Minibinder design against a Salinicoccus DUF1934 protein

The starting design was an 88-residue, four-helix minibinder modelled against the strands and adjoining loops of its target, a DUF1934 domain-containing protein from Salinicoccus. All structures and binding outcomes here were computed, not measured.

Target sequence: MNNIRAEYQVDQTVKMNDETKRYSQSVDVEVIERNDIYMRYVEQLDEHALDVILRVGDGFVKIQRRGVINMNFHFVEGEMTDTFYESPAGKHHLRIRTKSLEIGEQAIEIHYEVHDSGDKLGDYHYKIRKVG

Starting design: MTKEELVKELFKIILKYFEEQTKKKIEGKSFDEYIDLFFDGEEDFYTGGTVGDIAEELGIKLSPEIHEMLKERFLKFSRSILFLKPFN

Co-folded model of the target and the binder:
């Protein structure tokens, strides 16, 4: 059982209508290798801390966030997948279209769309890259 | 206190409880135990609770109007987190 900790840079971009929002942060990631690779870190979104786990498998990535909102994202290149999130308002259903999914030794990069009830809500870019 | 002020205060209380219940499921687990619980089980866990359930556990009575205002506010909040937008 190998638990390796390393510094990663997480960059996220949301493009919705004419607006673009960017989040960038350095995170301390715990990496555990099993049948797939799992990466655990804490993400800051404004004043909220979310516990994040990535599961990196053959041709897919799953991202789970837990905290003030609980969500499971599933990415498979070129596919539309079902995704659910939980808040005190209840459980909600979204769909994710993965436009590109790049899994490398030092970085994971995902371009995707979020859809709600058939409506595209925005374009998203997620990148997590090992520093150094 | 206005209805709007009451909703904002209840929002804070309920959100804190939701987050605490979620993190309680994680607390004290090794990384391997967490993975087994949330990835290798038959389904993912959603563990924070709804407005109604949390209010009941906290002994808070909600009028139907306040209940709906809270649900709407939590929906807006959850979307702000999902879409990386400011929440007011």
């Amino acid at each position: 059982m190998n638990n390796i900790r390393a510094e990663y840079q997480v960059d996220q971009t949301v493009k919705m209508n004419d607006e673009t929002k960017r989040y960038s942060q350095s995170v301390d990631v715990e990496v555990i290798e099993r049948n797939d690779i799992y990466m655990r870190y804490v993400e800051q979104l404004d004043e909220h801390a979310l516990d994040v786990i990535l599961r990196v498998g053959d041709g897919f990535v799953k991202i789970q966030r837990r905290g003030v909102i609980n969500m499971n994202f599933h990415f498979v290149e070129g596919e539309m997948t079902d995704t659910f999130y939980e808040s005190p308002a209840g459980k909600h259903h979204l769909r994710i279209r993965t436009k590109s999914l790049e899994i490398g030794e030092q970085a994971i990069e995902i371009h995707y769309e979020v859809h709600d009830s058939g409506d595209k809500l925005g374009d998203y870019h997620y990148k997590i890259r090992k520093v150094g | 206190m206005t209805k709007e002020e009451l909703v904002k205060e209840l929002f804070k209380i309920i959100l804190k409880y939701f987050e605490e219940q979620t993190k309680k499921k994680i607390e004290g687990k090794s990384f391997d135990e967490y993975i087994d619980l949330f990835f290798d089980g038959e389904e993912d866990f959603y563990t924070g609770g709804t407005v109604g359930d949390i209010a009941e556990e906290l002994g808070i009575k909600l009028s139907p109007e306040i209940h709906e205002m809270l649900k709407e506010r939590f929906l807006k909040f959850s979307r702000s987190i999902l879409f990386l937008k400011p929440f007011n």

Binder helix 1 lay against target Val68 and Pro88, and helix 2 covered target Tyr38 and Ile53, with salt bridges to Arg34. The following loop reached target Glu86, and helix 3 touched target Pro88. Helix 4 met a hydrophobic target surface including Ile69, Met71, Phe73 and Tyr85.

1. As we read the prediction, p.Phe18Asp/p.Lys85Tyr was a loss for binding against the starting design. Binder Phe18 had spanned target Val68, Asn70 and Glu86 through Pro88, whereas aspartate reached only Pro88. Binder position 85 kept its contact with target Met16, so replacing the broad ring with a small acid was the likelier cause.

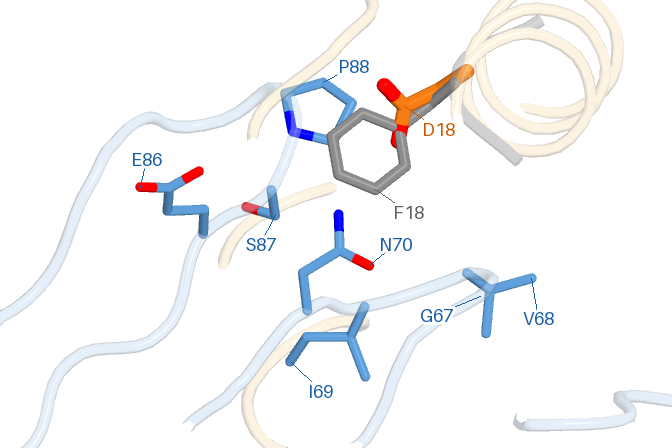
The change p.Phe18Asp near target Val68 and Pro88, with the old side chain gray, the new one orange and target residues blue. Only one of the repeated predictions is pictured each time, with dashes for its possible hydrogen bonds; the text follows the consensus of the predictions, so the two can differ.

2. For p.Phe18Leu/p.Glu19Asp/p.Ile35Leu, binding was expected to be weaker than the starting design's. Binder Leu18 retained only target Val68 and Pro88, and the shorter Asp19 let go of target Gly67 and Val68. Binder Leu35 gained contacts, apparently too little to offset a looser helix 1.

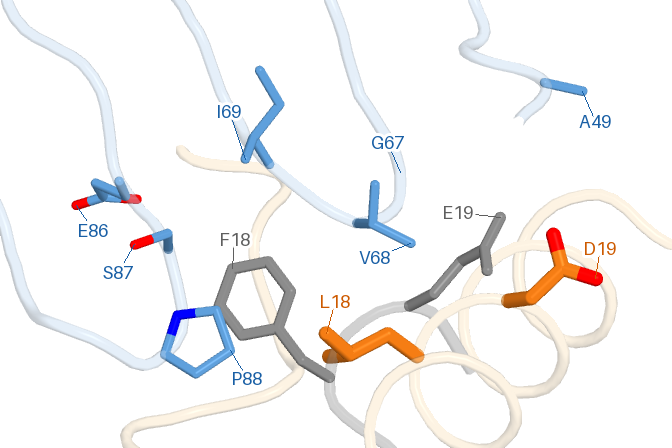
The changes p.Phe18Leu/p.Glu19Asp near target Gly67, Val68 and Pro88.

3. The predicted effect of p.Phe45Tyr/p.Arg79Ile on binding was essentially none. Binder position 45 had little contact before or after. Binder Arg79's salt bridge to target Asp116 vanished and seemed dispensable, although a new one between binder Asp44 and target Lys91 may have compensated.

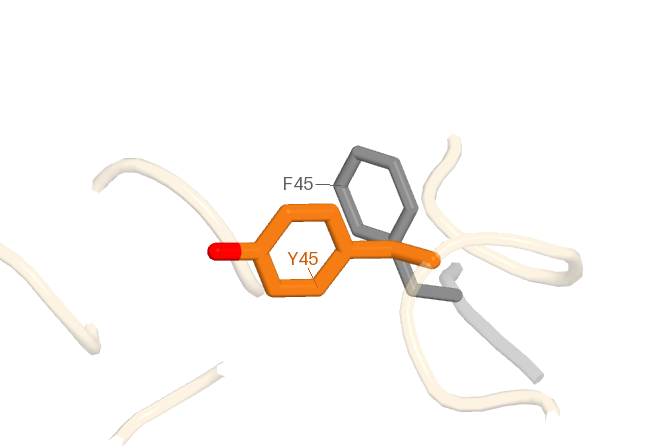
The change p.Phe45Tyr, with no target residue near enough to draw.

4. With p.Leu15Lys/p.Leu75Arg/p.Leu84Phe, computed affinity appeared far lower than the starting design's. Binder Leu15 had touched target Val68, Leu75 had grazed target His92, and Leu84 had rested against target Val14, Tyr23 and Leu45. The variant could not be placed reliably, so no new contacts were available to explain the drop.

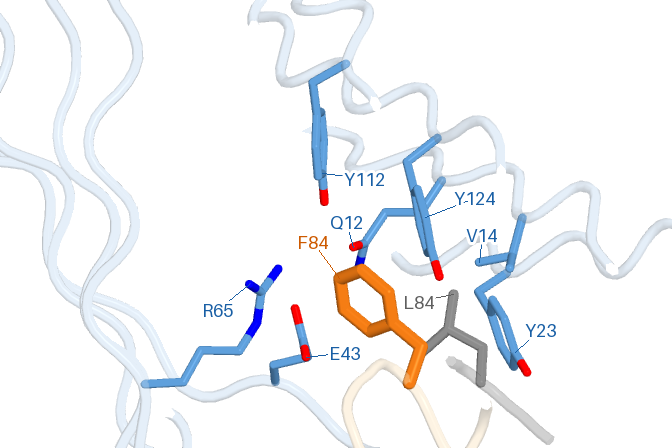
The change p.Leu84Phe near target Val14, Tyr23 and Glu43.

5. Put simply, p.Ile26Leu/p.Tyr46Asn/p.Thr50His was predicted to leave the binder sticking about as before. The new side chains met target Asp51, Glu86 and Gly90 respectively, where the old ones had only skimmed the surface. These small contacts apparently added little, and the starting design stayed.

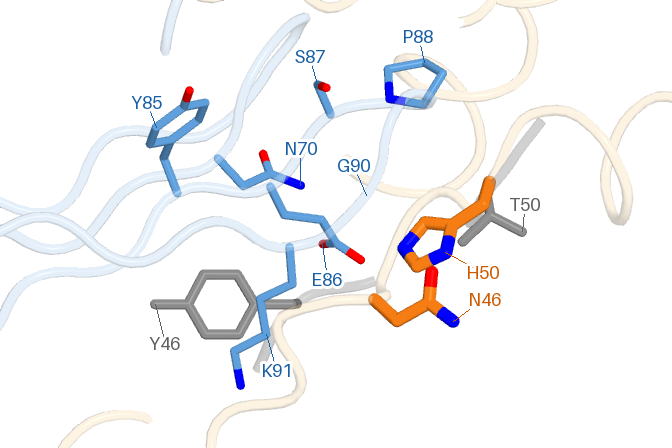
The changes p.Tyr46Asn/p.Thr50His near target Glu86 and Gly90.

6. On our reading, p.Glu19Gln/p.Ile81Glu/p.Leu82Tyr was a large predicted loss for binding. No dependable arrangement of the complex emerged. Binder Ile81 had covered target Ile69, and Leu82 had nestled among target Met71, Phe73, Tyr85 and Leu94. A charge and a bulkier, hydroxyl-bearing ring plausibly suited this oily surface poorly.

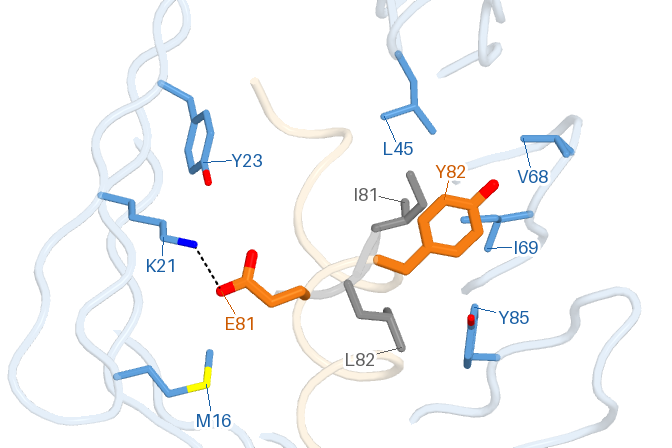
The changes p.Ile81Glu/p.Leu82Tyr near target Leu45, Ile69 and Tyr85.

7. For p.Gly49Leu/p.Leu84Lys, binding was expected to be stronger than the starting design's. Binder Lys84 kept leucine's contacts and added target Gln12, a backbone hydrogen bond to Tyr23 and a salt bridge with Glu43. Binder Leu49, like glycine, only brushed target Glu86 through Pro88, but may have stiffened its own loop. Neither change could be credited alone, and both were carried forward.

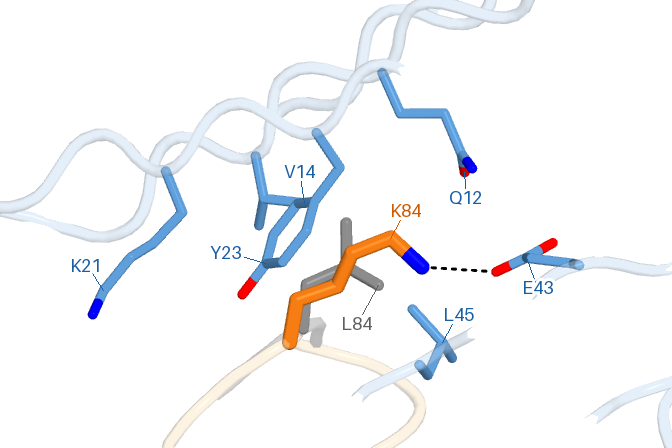
The change p.Leu84Lys near target Gln12, Tyr23 and Glu43.

8. The computed difference in binding between p.Leu15Lys/p.Lys71Arg/p.Phe83Gln and the best design so far was negligible. Binder Lys15 kept target Val68 and paired with Glu47, while binder Arg71 settled against target Ala89. Binder Gln83 traded ring packing on target Leu121 and Tyr124 for a hydrogen bond to the Leu121 backbone. Gains and losses may have cancelled, and nothing was kept.

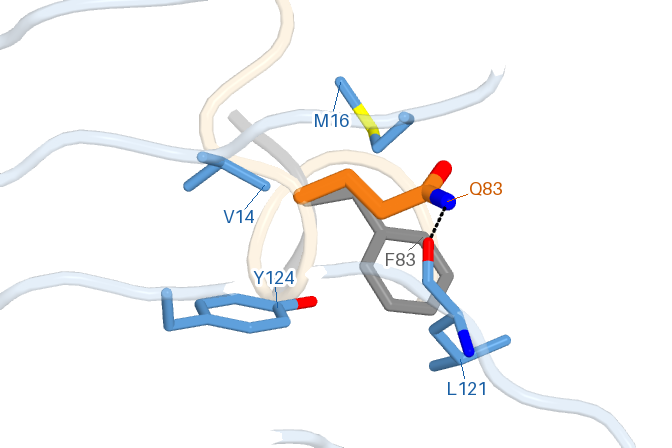
The change p.Phe83Gln near target Met16, Leu121 and Tyr124.

9. With p.Leu15Pro/p.Leu82Glu, modelled affinity seemed lower than that of the best design so far. Binder Pro15 nearly lost target Val68, and Glu82 put an acid against target Met71, Phe73 and Tyr85. Either proline's strain on a helix or the cost of burying a charge could have been responsible.

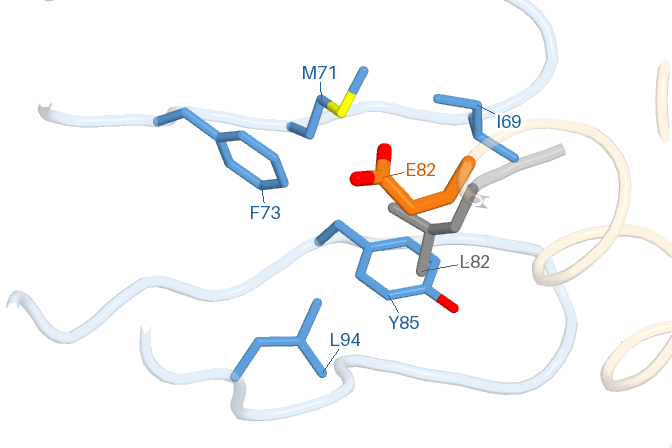
The change p.Leu82Glu near target Met71, Phe73 and Tyr85.

10. In short, p.Phe18Ile/p.Phe74Arg was predicted to make the binder stick less tightly. Binder Ile18 lost the ring's contacts with target Glu86 and Ser87. Binder Arg74 kept target Pro88 and Ala89 and added a hydrogen bond to the Pro88 backbone. Together with trials 1 and 2, this suggested that position 18 needed the ring's reach.

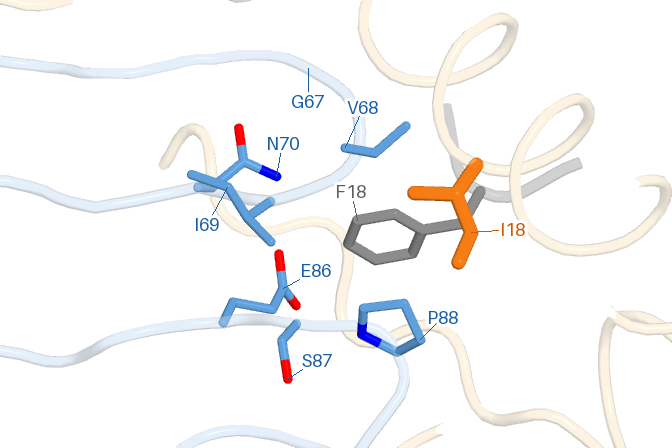
The change p.Phe18Ile near target Val68, Glu86, Ser87 and Pro88.

11. We took p.Leu75Lys/p.Ser78Ala/p.Lys85Pro to be a large loss for predicted binding. Binder Leu75 had contacted target His92, Ser78 had met target Tyr85, and Lys85 had made only glancing contact. The variant's placement was too uncertain to explain the result, though it shared a positive charge at position 75 with trial 4.

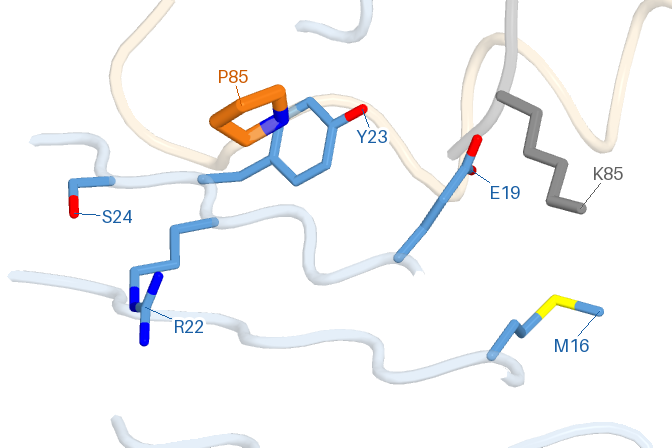
The change p.Lys85Pro, laid onto the earlier design's pose, near target Met16, Glu19 and Tyr23.

12. For p.Phe45His/p.Leu49Val, binding was expected to be on par with the best design so far. Binder Phe45 by now lay across several target residues, and histidine preserved packing on target Gln64 and Arg66. Binder Val49 stayed as peripheral as leucine. Both positions seemed tolerant, and neither change was kept.

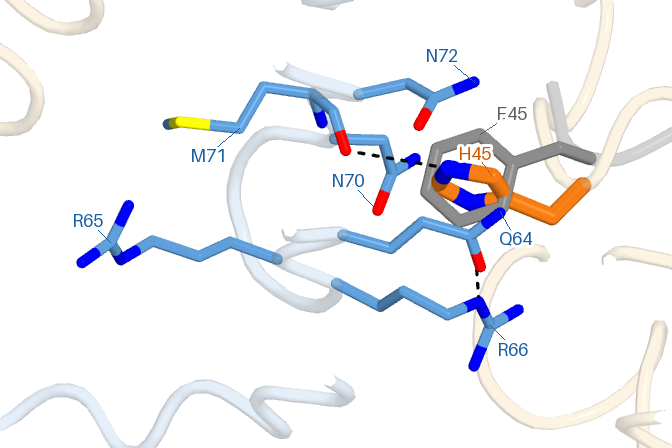
The change p.Phe45His near target Gln64, Arg66 and Met71.

13. The predicted shift in binding for p.Phe45Asp/p.Lys84Gly was about nil. Binder Asp45 exchanged broad packing for a salt bridge with target Arg66, while Gly84 gave up target Tyr23 and Glu43. Either the new bridge compensated, or lysine's contacts mattered less than trial 7 had suggested. The trial 7 design remained.

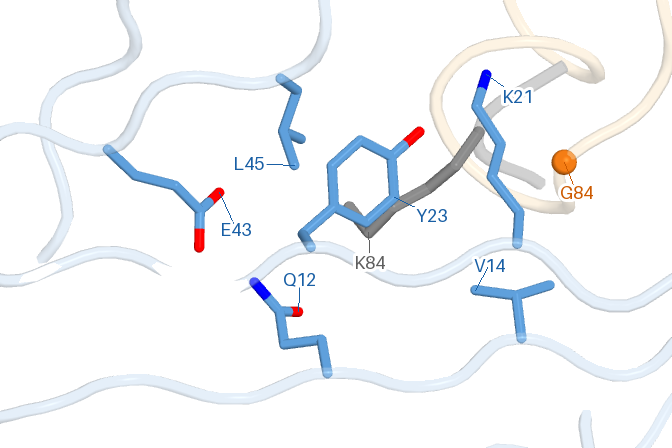
The change p.Lys84Gly near target Val14, Tyr23 and Glu43.

14. With p.Asp40Glu/p.Tyr46Phe/p.Ser78Ala, computed affinity appeared higher than that of the best design so far. The longer binder Glu40 kept the bridge to target Arg34 and also hydrogen-bonded to Tyr38. Without the hydroxyl, binder Phe46 added target Met71, Asn72, Phe84 and Tyr85 to its contacts. Binder Ala78, nonpolar and helix-favoring, met target Ile69 as well as Tyr85. Any of these could have helped, and all were carried forward.

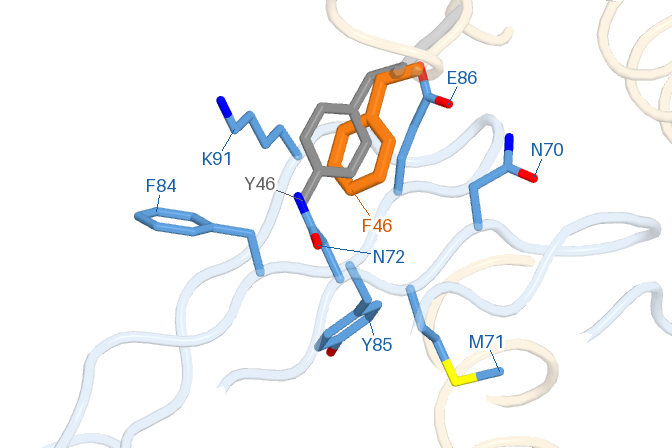
The change p.Tyr46Phe near target Met71, Asn72, Phe84 and Glu86.

15. Put plainly, p.Asp36Ala/p.Phe46Ile/p.Phe77Met loosened the predicted grip relative to the trial 14 design. Binder Ala36 lost the salt bridge to target Arg34, Ile46 held only target Phe84 and Glu86, and Met77 kept target Val68 but lost His48 and Ile69. Each site shed contacts, so the cost may have been shared.

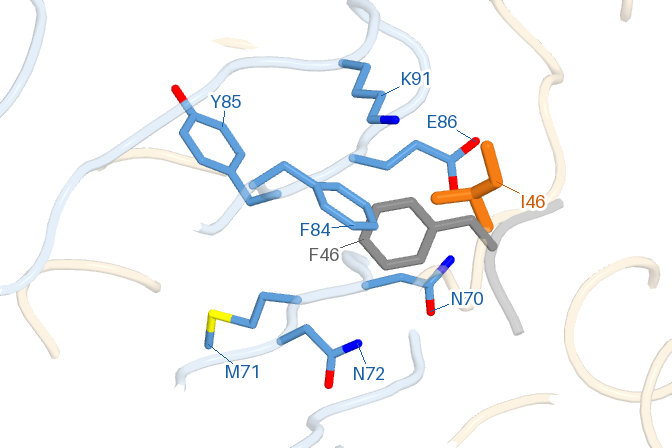
The change p.Phe46Ile near target Asn72, Phe84 and Glu86.

16. To our eye, p.Phe38Tyr/p.Phe77Arg/p.Ala78Val was a loss for modelled binding. Binder positions 38 and 78 kept their contacts. Binder Arg77 left target Val68 and Ile69 for a salt bridge with Glu47 and a hydrogen bond to His48, probably a poor exchange for hydrophobic packing.

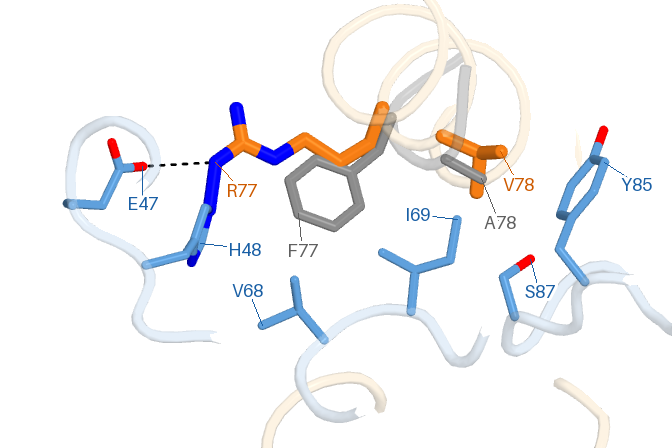
The changes p.Phe77Arg/p.Ala78Val near target Glu47, His48 and Ile69.

17. For p.Leu75Trp/p.Leu82Lys, binding was expected to be weaker than that of the best design so far. Binder Trp75 still met target His92, while Lys82 stayed against target Met71 and Phe73 but lost Tyr85. Read with trial 9, this suggested that the patch disfavored either charge.

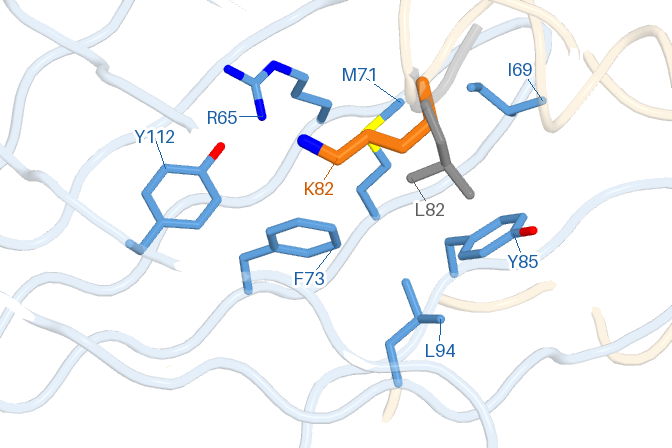
The change p.Leu82Lys near target Met71, Phe73 and Tyr85.

18. The computed effect of p.Thr22Arg/p.Glu40Asn/p.Leu82Ile on binding was a decrease. Binder Arg22 lost threonine's hydrogen bonds and brought a like charge beside target Arg66. Binder Asn40 released target Arg34 and Tyr38, and Ile82 swapped target Phe73 for Ile69. Poorer charge pairing and altered shape were both plausible causes.

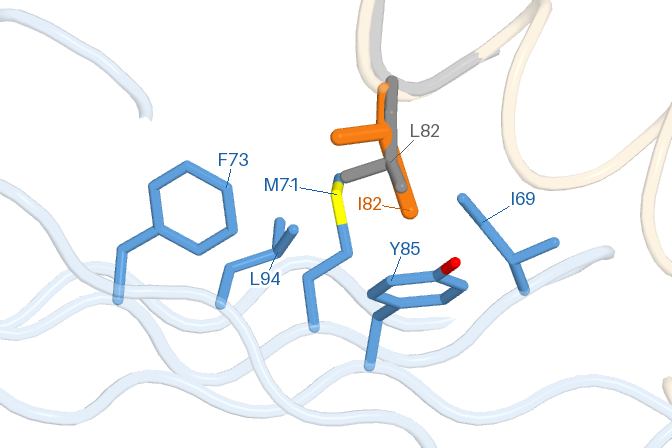
The change p.Leu82Ile near target Ile69, Met71 and Phe73.

19. With p.Phe74Lys/p.Arg79Leu/p.Phe83Tyr, predicted affinity seemed far lower than that of the best design so far. Binder Lys74 came off target Pro88, Leu79 lost the bridge to target Asp116, and Tyr83 lost target Val114 and Tyr124. Positions 79 and 83 had tolerated other changes, which pointed tentatively to the missing Phe74 ring.

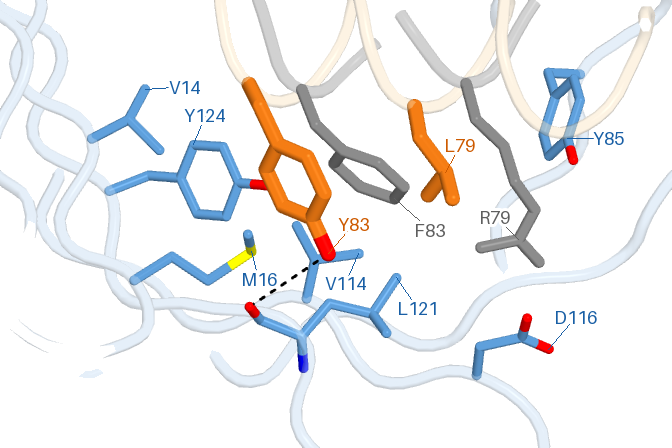
The changes p.Arg79Leu/p.Phe83Tyr near target Val114, Asp116 and Tyr124.

The best design overall came from trial 14 and carried p.Asp40Glu/p.Tyr46Phe/p.Gly49Leu/p.Ser78Ala/p.Leu84Lys. It was predicted to bind far better than the start, with a confidently modelled interface.

Final design: MTKEELVKELFKIILKYFEEQTKKKIEGKSFDEYIDLFFEGEEDFFTGLTVGDIAEELGIKLSPEIHEMLKERFLKFARSILFKKPFN

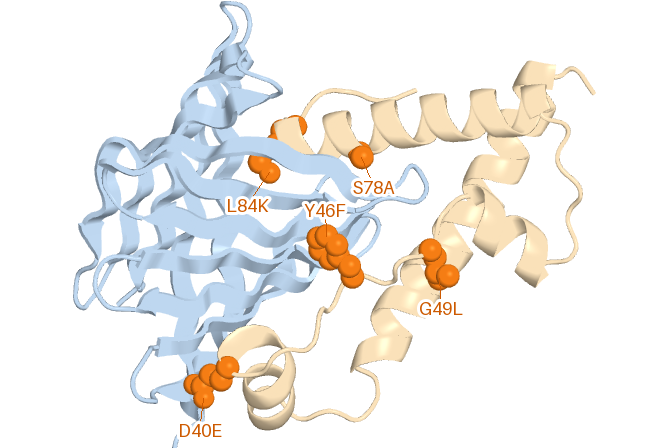
The final complex, with the target pale blue, the binder pale orange and side chains that differ from the start as orange spheres.

Because changes always came in groups, the preferences at single positions remained inferences. The predictions favored a hydrophobic core of binder residues: Phe18 between target Val68 and Pro88, Phe74 on target Pro88 and Ala89, Phe77 on target Val68 and Ile69, and Phe46 across the target strands bearing Asn72 and Phe84. They also favored Leu82 against target Met71, Phe73 and Tyr85, with a small Ala78 and nonpolar Ile81 nearby.

Around that core, the favored design had acids at binder positions 36 and 40 facing target Arg34, and Thr22 hydrogen-bonded to target Asn70. Binder Leu49 and Lys84 arrived with a predicted gain but appeared replaceable, as did the residue at position 45. The predictions disfavored variants that removed the core rings, put charge at binder positions 75, 81 or 82, placed proline in helix 1, or set a positive side chain against target Arg66.